The target is small ribosomal subunit protein bS16 from Mycoplasmatota.

Target sequence: MVKIRLKRMGSKFNPIYKIIIADARAPRDGRYIEVVGHYNPQSKEITFKEDRVLQWLGLGAQPTLTVKNLLTKKGVLALFTSKKVSK

Starting binder sequence: ENILQRIGRRARKIVDEFGDPELERLMRRIERLLDRLSRMPEWREYMDDIRWAEELVELMERTRLTPQDVEDVLEDIIMLLQMVVNSIVAALQ

In silico complex, binder last:
Amino acid sequence: MVKIRLKRMGSKFNPIYKIIIADARAPRDGRYIEVVGHYNPQSKEITFKEDRVLQWLGLGAQPTLTVKNLLTKKGVLALFTSKKVSK
Amino acid sequence: ENILQRIGRRARKIVDEFGDPELERLMRRIERLLDRLSRMPEWREYMDDIRWAEELVELMERTRLTPQDVEDVLEDIIMLLQMVVNSIVAALQ
């Protein structure tokens, strides 16, 4: 199973969060498959690689609750639902 | 009651329903961060960040949760609150 979750990166004075695809069976703290977006908490900018996210959602990737909220704010979940892609 | 106190109260109510030691540990960390922020008046300059933390608590309130869901959200709240604290400290230096 594959998850879509946040991963903190950056320095302690400029924290940036990656939105990543990771295999749920992989070690939680090290490996990820792909970066599909970023969140900057200072600017509030949410960036998604929408085509990649839609593809992973169609393959059954499970966003954490927080990522799901971000996807909703950018309208990515509405796009996925309206396309009627299997899963 | 201000927004920091409200976040803490609402999140604590959710966590207490689970009786899970790991969730308790995370909630205590959140409570310490909220207490620290309450002593730093500059937190008001980060209201959008604080509001996002409250939205995550509200999301938990309206969602059927597993302990893993709660753990994931609490960790995100910790990262968010820690970022606000770090930003205030950096601005004071």
């Amino acid at each position: 199973m594959v998850k879509i979750r946040l991963k903190r990166m950056g320095s302690k004075f400029n924290p940036i969060y990656k939105i990543i695809i990771a295999d749920a069976r992989a070690p939680r703290d090290g490996r990820y498959i792909e970066v599909v977006g970023h969140y900057n908490p200072q600017s509030k900018e949410i960036t998604f690689k929408e085509d990649r996210v839609l593809q992973w959602l169609g393959l059954g990737a499970q966003p954490t609750l927080t990522v799901k909220n971000l996807l909703t704010k950018k309208g990515v979940l509405a796009l996925f639902t309206s396309k009627k892609v299997s899963k | 009651e201000n927004i920091l106190q409200r976040i803490g109260r609402r999140a604590r109510k959710i966590v207490d329903e689970f009786g899970d030691p790991e969730l308790e540990r995370l909630m205590r960390r959140i409570e310490r961060l909220l207490d620290r922020l309450s002593r730093m008046p500059e937190w008001r300059e980060y209201m959008d960040d604080i509001r996002w933390a409250e939205e995550l608590v509200e999301l938990m309130e309206r969602t059927r949760l597993t302990p893993q869901d709660v753990e994931d959200v609490l960790e995100d709240i910790i990262m968010l609150l820690q970022m606000v604290v770090n930003s205030i400290v950096a601005a004071l230096q």

Nothing here has been measured: every structure and every outcome is a computed prediction.

## Design 1: T63I

What happens when T63, in a loop of the binder, becomes isoleucine? Predicted affinity falls sharply against the parent, meaning the best design so far, here the starting sequence. T63 rests against target L65, whereas the mutant cannot be placed reliably on the target. Isoleucine might seem a natural partner for leucine, but the loop may need the smaller size or the hydroxyl group of threonine. T63 stays.

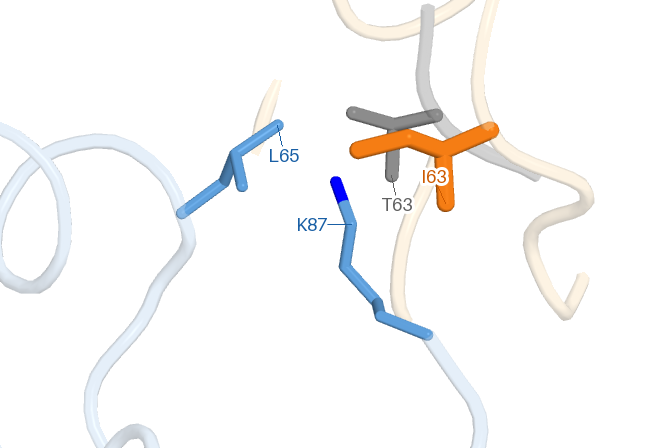
T63I is shown with target L65 and K87, with the old side chain in gray, the new one in orange and target residues in blue. Only one of the repeated predictions is pictured each time, with dashes for its possible hydrogen bonds; the text goes by what most predictions agree on, which may be fewer bonds.

## Design 2: D49W

Can tryptophan replace D49 in the binder's third helix? The mutation is predicted to be severely damaging. In the parent, D49 forms a salt bridge with target K44, and with W49 no convincing complex emerges. Tryptophan removes the negative charge and adds a large ring system, and either change could be responsible. The parent is kept.

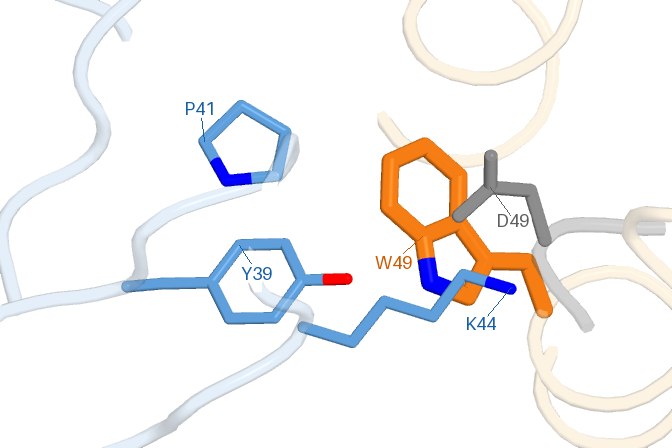
D49W is shown with target Y39, P41 and K44.

## Design 3: L59M

How does the binder fare with methionine in place of L59, further along helix 3? Predicted affinity falls. The leucine lies against target L65 and N69, but the mutant's position on the target is uncertain. Both side chains are hydrophobic, which suggests that shape matters here: branched leucine may fit this surface better than the longer, more flexible methionine. L59 is retained.

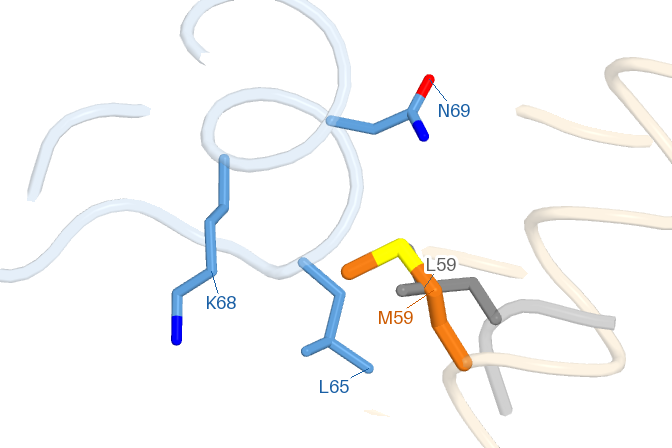
L59M appears beside target L65, K68 and N69.

## Design 4: M79L

What about the opposite exchange, methionine to leucine, at position 79 in binder helix 4? This mutation is predicted to be damaging. M79 packs against target R8 and Y17 and makes a backbone hydrogen bond with Y17. The leucine variant has no dependable binding arrangement to compare. Perhaps a shorter, branched side chain cannot follow the same path across the arginine and the tyrosine ring. The parent is unchanged.

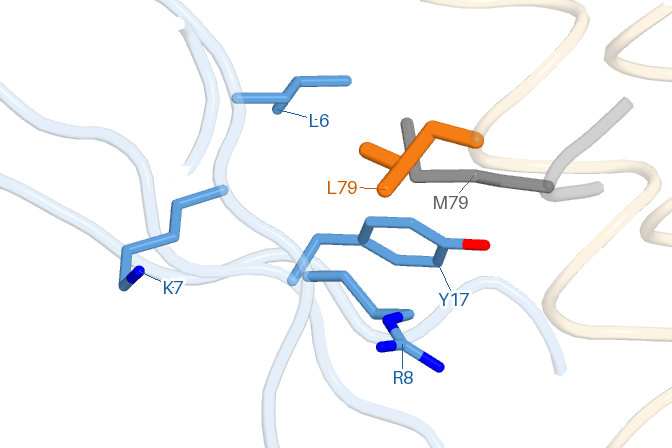
M79L is drawn with target L6, K7, R8 and Y17.

## Design 5: M79W

What does a larger side chain, tryptophan, do at binder position 79? Predicted affinity falls steeply. Where methionine fits against target R8 and Y17, tryptophan leaves the binder without a well-defined place on the target. An aromatic ring can in principle stack on arginine or tyrosine, but this one may be too bulky and rigid for the space. M79 stays.

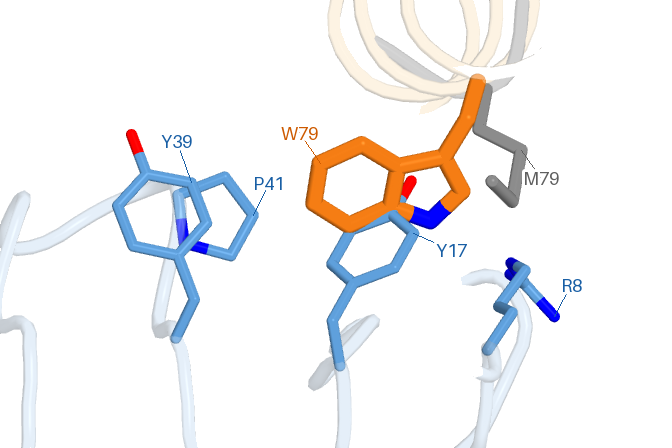
The M79W variant is laid onto the parent's pose, with target R8, Y17, Y39 and P41.

## Design 6: W52F

What follows when W52 in binder helix 3 becomes phenylalanine? Predicted affinity rises substantially. W52 lies against target Y39, T66 and L70, while F52 keeps Y39 and otherwise meets target L6, Y17 and P41. The smaller ring plausibly settles more easily among these aromatic and aliphatic side chains.

The interface also shifts elsewhere. Binder D48 now touches target Q42, binder E55 forms a salt bridge with target K44, and binder M83 trades target P41 for R8. Binder D76 stops packing against target T66, and binder M79 loses its backbone hydrogen bond to target Y17. The gain may therefore reflect the whole adjusted fit as well as the ring's own contacts. The W52F design becomes the parent.

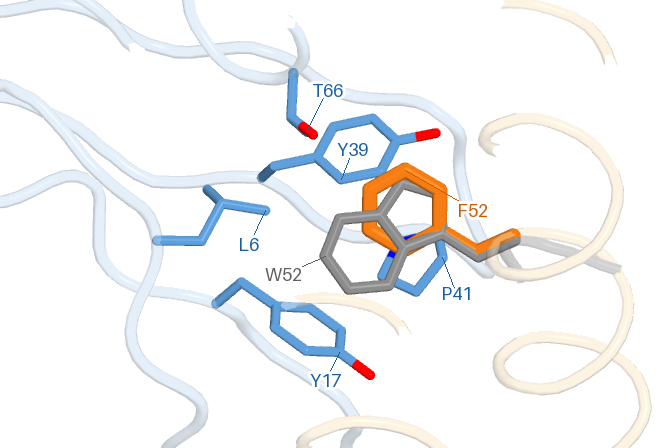
W52F is shown with the old binder laid onto the new pose, among target L6, Y17, Y39, P41 and T66.

## Design 7: Q68W

How does tryptophan do in place of Q68 in binder helix 4? It is predicted to be damaging. Q68 only grazes target K3, and W68 makes no consistent contact with the target. The mutation seems to put a large hydrophobic group at the rim with nothing to cover it, though so small a change in contacts does not fully explain the loss. Q68 is kept.

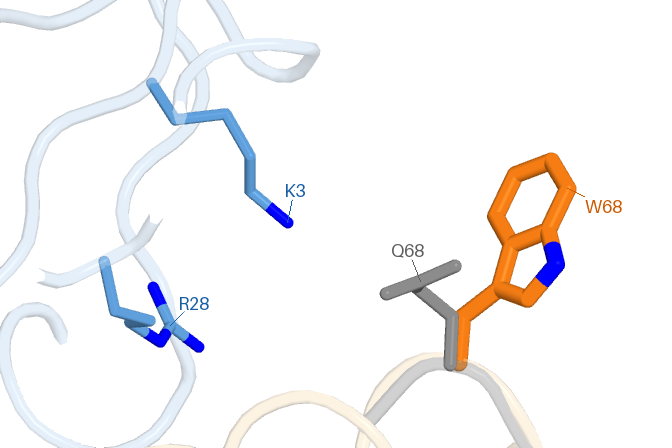
Q68W appears with target K3 and R28.

## Design 8: D48P

What is the effect of proline in place of D48 in binder helix 3? The mutation is predicted to be advantageous. Both the aspartate and the proline rest against target Q42, so the contacts do not explain the gain. Proline often disrupts helices but can suit their first turn, and this position lies toward the start of its helix. It may steady the local backbone, or removing the charge may help. D48P joins W52F in the parent.

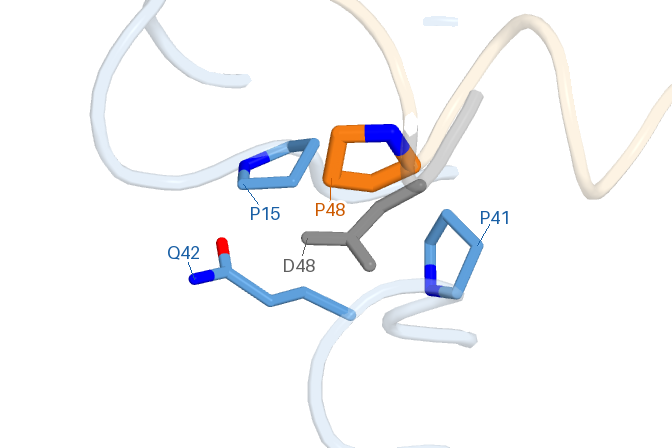
D48P is drawn with target P15, P41 and Q42.

## Design 9: M79F

Does phenylalanine suit binder position 79 in this parent? Predicted affinity falls by a wide margin. M79 now lies against target L6, K7 and Y17. F79 keeps K7 and Y17 and reaches target R8 but loses L6, while binder F52 picks up target T66. Leucine and tryptophan also do worse than methionine in the starting design, so a reasonable inference is that this site favors a slender, flexible side chain. M79 is retained.

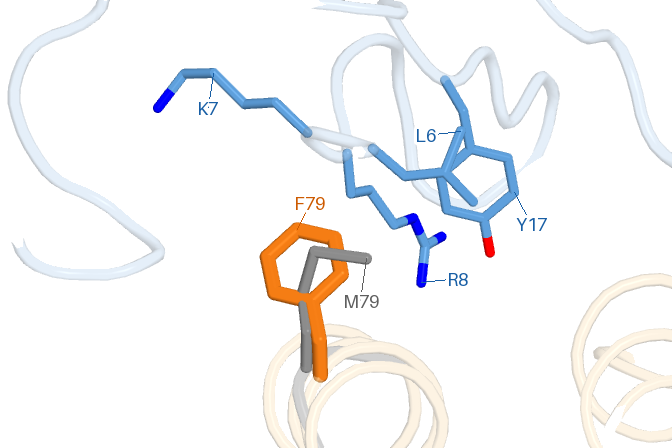
M79F is shown among target L6, K7, R8 and Y17.

## Design 10: E55L

What if E55 in binder helix 3 becomes leucine? The change is predicted to be damaging. Glutamate forms a salt bridge with target K44, whereas leucine only brushes target N69 and K73. These polar neighbors offer little to a hydrophobic side chain, so the charge pair is probably lost with little in return. The parent keeps E55.

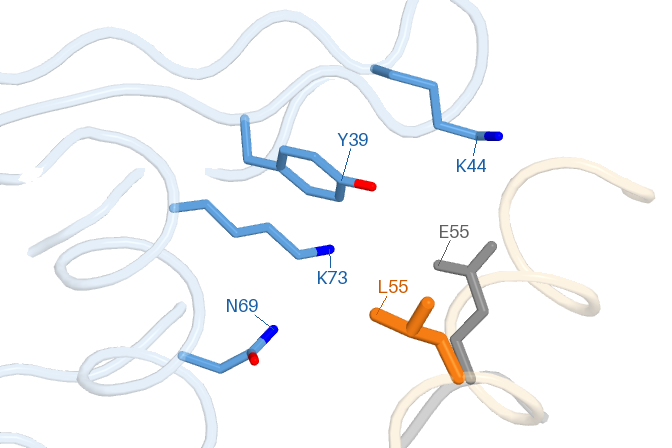
E55L appears with target Y39, K44, N69 and K73.

## Design 11: F52W

With P48 now in the binder, what comes of returning position 52 to tryptophan? Predicted affinity falls. W52 touches the same target residues as F52, namely L6, Y17, Y39 and P41, so the identity of its partners cannot account for the difference. The larger double ring may simply fit less comfortably among them. Phenylalanine is favored over tryptophan with or without the proline, and it stays.

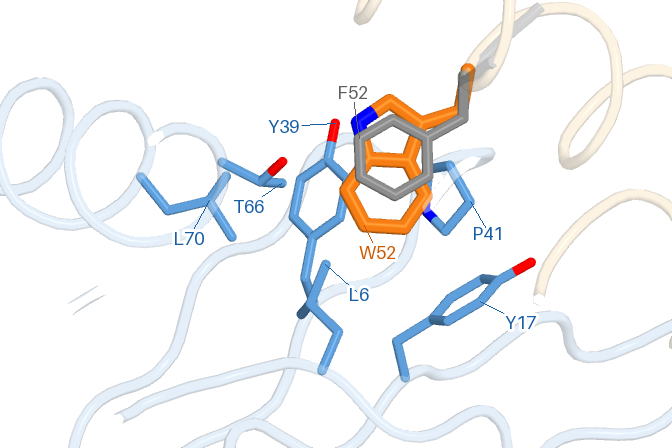
F52W is drawn with target L6, Y17, Y39, P41, T66 and L70.

## Design 12: L80K

Can lysine stand in for L80 in binder helix 4? This mutation is predicted to be highly damaging. L80 sits against target Y17, and the lysine variant yields no trustworthy arrangement of the complex. That tyrosine also meets binder F52 and M79, so lysine would probably bring a charge into a largely nonpolar cluster. The target's many basic residues may make a positive charge especially unwelcome. L80 remains.

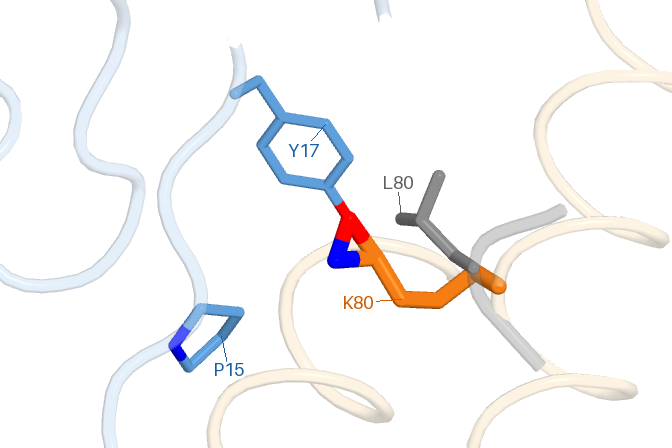
L80K is shown beside target P15 and Y17.

## Design 13: M83W

What does tryptophan do in place of M83, one turn further along binder helix 4? Predicted affinity rises. Old and new side chains both lie against target R8, and binder P48 gains a contact with target P15. A broad aromatic face suits arginine, offering both packing and attraction between the ring and the positive charge, which may explain the improvement. M83W is carried forward with D48P and W52F.

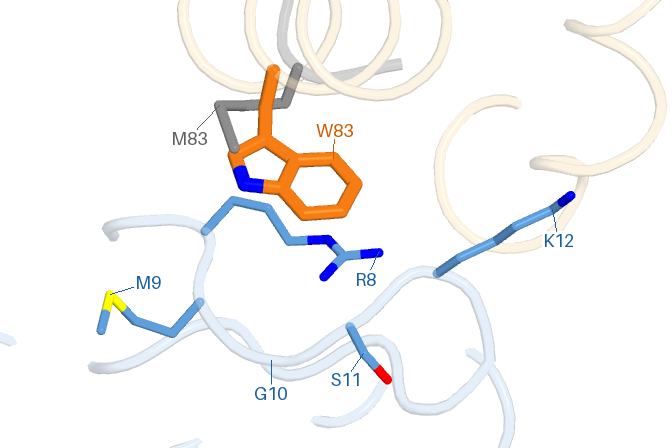
M83W appears with target R8, M9, G10, S11 and K12.

## Design 14: W83E

How does glutamate compare with tryptophan at binder position 83? The exchange is predicted to be damaging. E83 still touches target R8, but no salt bridge appears despite the opposite charges. Since tryptophan outperforms both methionine and glutamate, a wide packing surface seems more useful here than a complementary charge. The parent keeps W83.

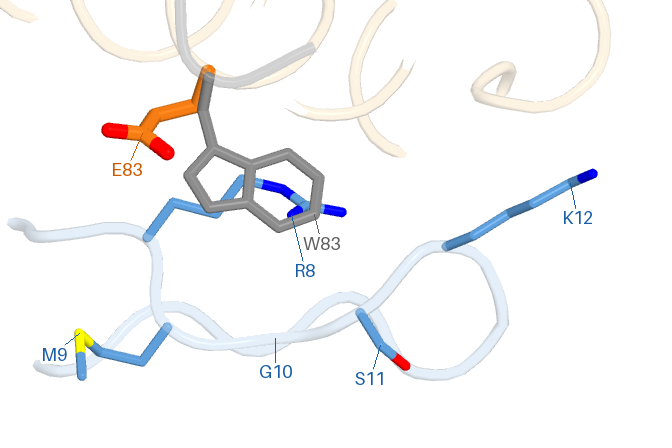
W83E is drawn with target R8, M9, G10, S11 and K12.

## Design 15: E55D

What happens when binder E55 is shortened to aspartate? The mutation is predicted to be tolerated, with essentially no change from the parent. D55 preserves the salt bridge with target K44. Set beside the loss with leucine, this suggests that the negative charge matters more than the length of the side chain. With no clear gain, E55 stays.

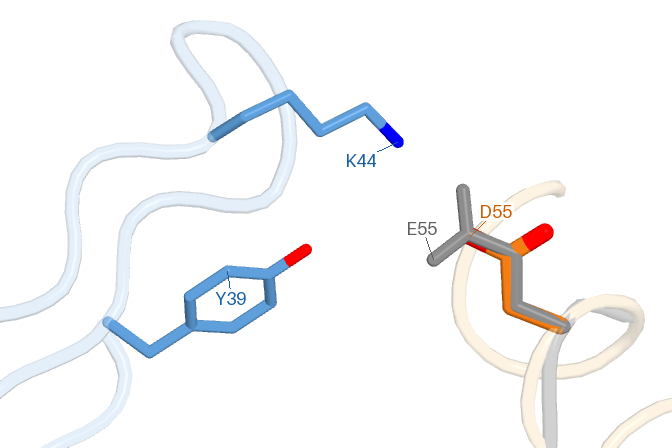
E55D is shown with target Y39 and K44.

## Design 16: F52Y

Does it matter if binder F52 gains a hydroxyl group and becomes tyrosine? Predicted affinity stays about level. Y52 sits among target L6, Y17, Y39 and P41, just as F52 does. The site appears to accept a single six-membered ring with or without the hydroxyl, while tryptophan suits it less well. F52 remains in the parent.

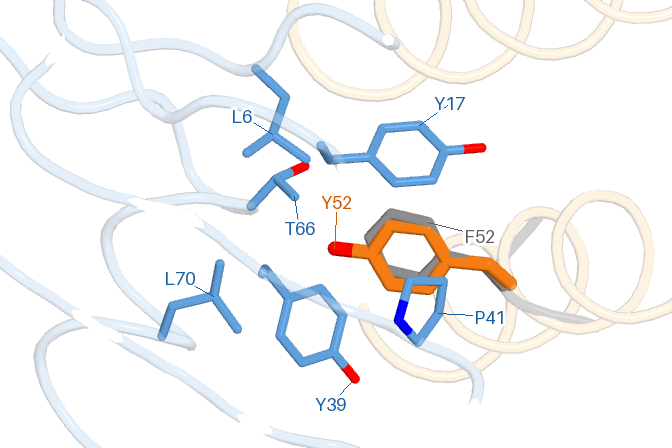
F52Y appears among target L6, Y17, Y39, P41, T66 and L70.

## Design 17: E75I

What results from replacing E75 in binder helix 4 with isoleucine? This change is predicted to be tolerated, leaving the design about even with the parent. E75 makes only glancing contact with target R28, and I75 is similarly marginal against target R5. The position probably contributes little to the interface with either side chain. The mutation is not carried forward.

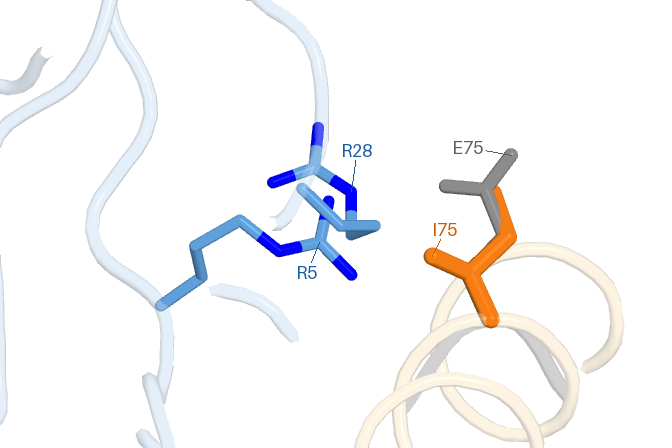
E75I is drawn with target R5 and R28.

## The resulting binder

The best design overall carries D48P, W52F and M83W. Its predicted affinity is far above that of the starting binder, and its interface is modelled with confidence.

Final binder sequence: ENILQRIGRRARKIVDEFGDPELERLMRRIERLLDRLSRMPEWREYMPDIRFAEELVELMERTRLTPQDVEDVLEDIIMLLQWVVNSIVAALQ

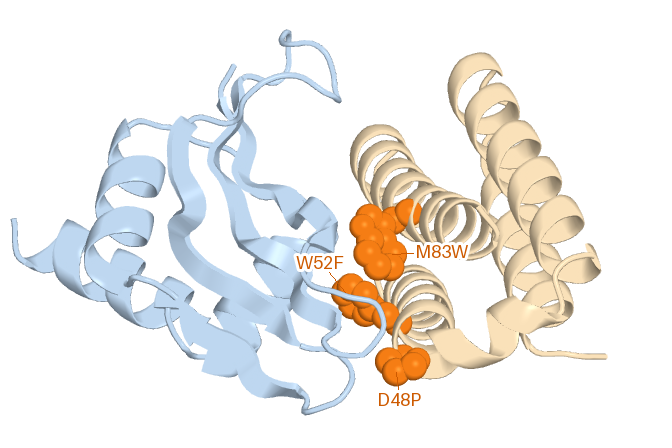
The whole final complex is shown with the target in pale blue, the binder in pale orange and the side chains that differ from the start as orange spheres.

## What this target wants from a binder

The predictions favor an interface built on binder helices 3 and 4, with closely fitted hydrophobic side chains around target Y17. Binder position 52 does best with phenylalanine or tyrosine against target L6, Y17, Y39 and P41. Binder position 79 favors flexible methionine, which in the final complex lies along target L6, K7, R8 and Y17, and binder L80 also covers that tyrosine. Nearby, the binder benefits from tryptophan at 83, against target R8, and proline at 48, against target P15 and Q42.

On the target's helix, L65 meets binder L59, T63 and V73, while T66 packs with binder L56 and forms a hydrogen bond with binder D76. Of these binder positions only 59 and 63 are varied, and each favors its original residue over the one alternative tried.

Acidic binder residues complement the target's basic surface. Glutamate or aspartate at binder position 55 pairs with target K44. The final model also has salt bridges from binder E45, D49 and D72 to target K12, R8 and K3, respectively, although their individual value in that complex is untested.

The predictions argue against leucine or the aromatic rings tried at binder position 79, tryptophan at 49, 52 or 68, methionine at 59 and isoleucine at 63. They also disfavor leucine in place of the acid at 55, lysine at 80 and glutamate at 83. Overall, they favor matching each hydrophobic side chain to the shape of its site while keeping the charge pairs around it.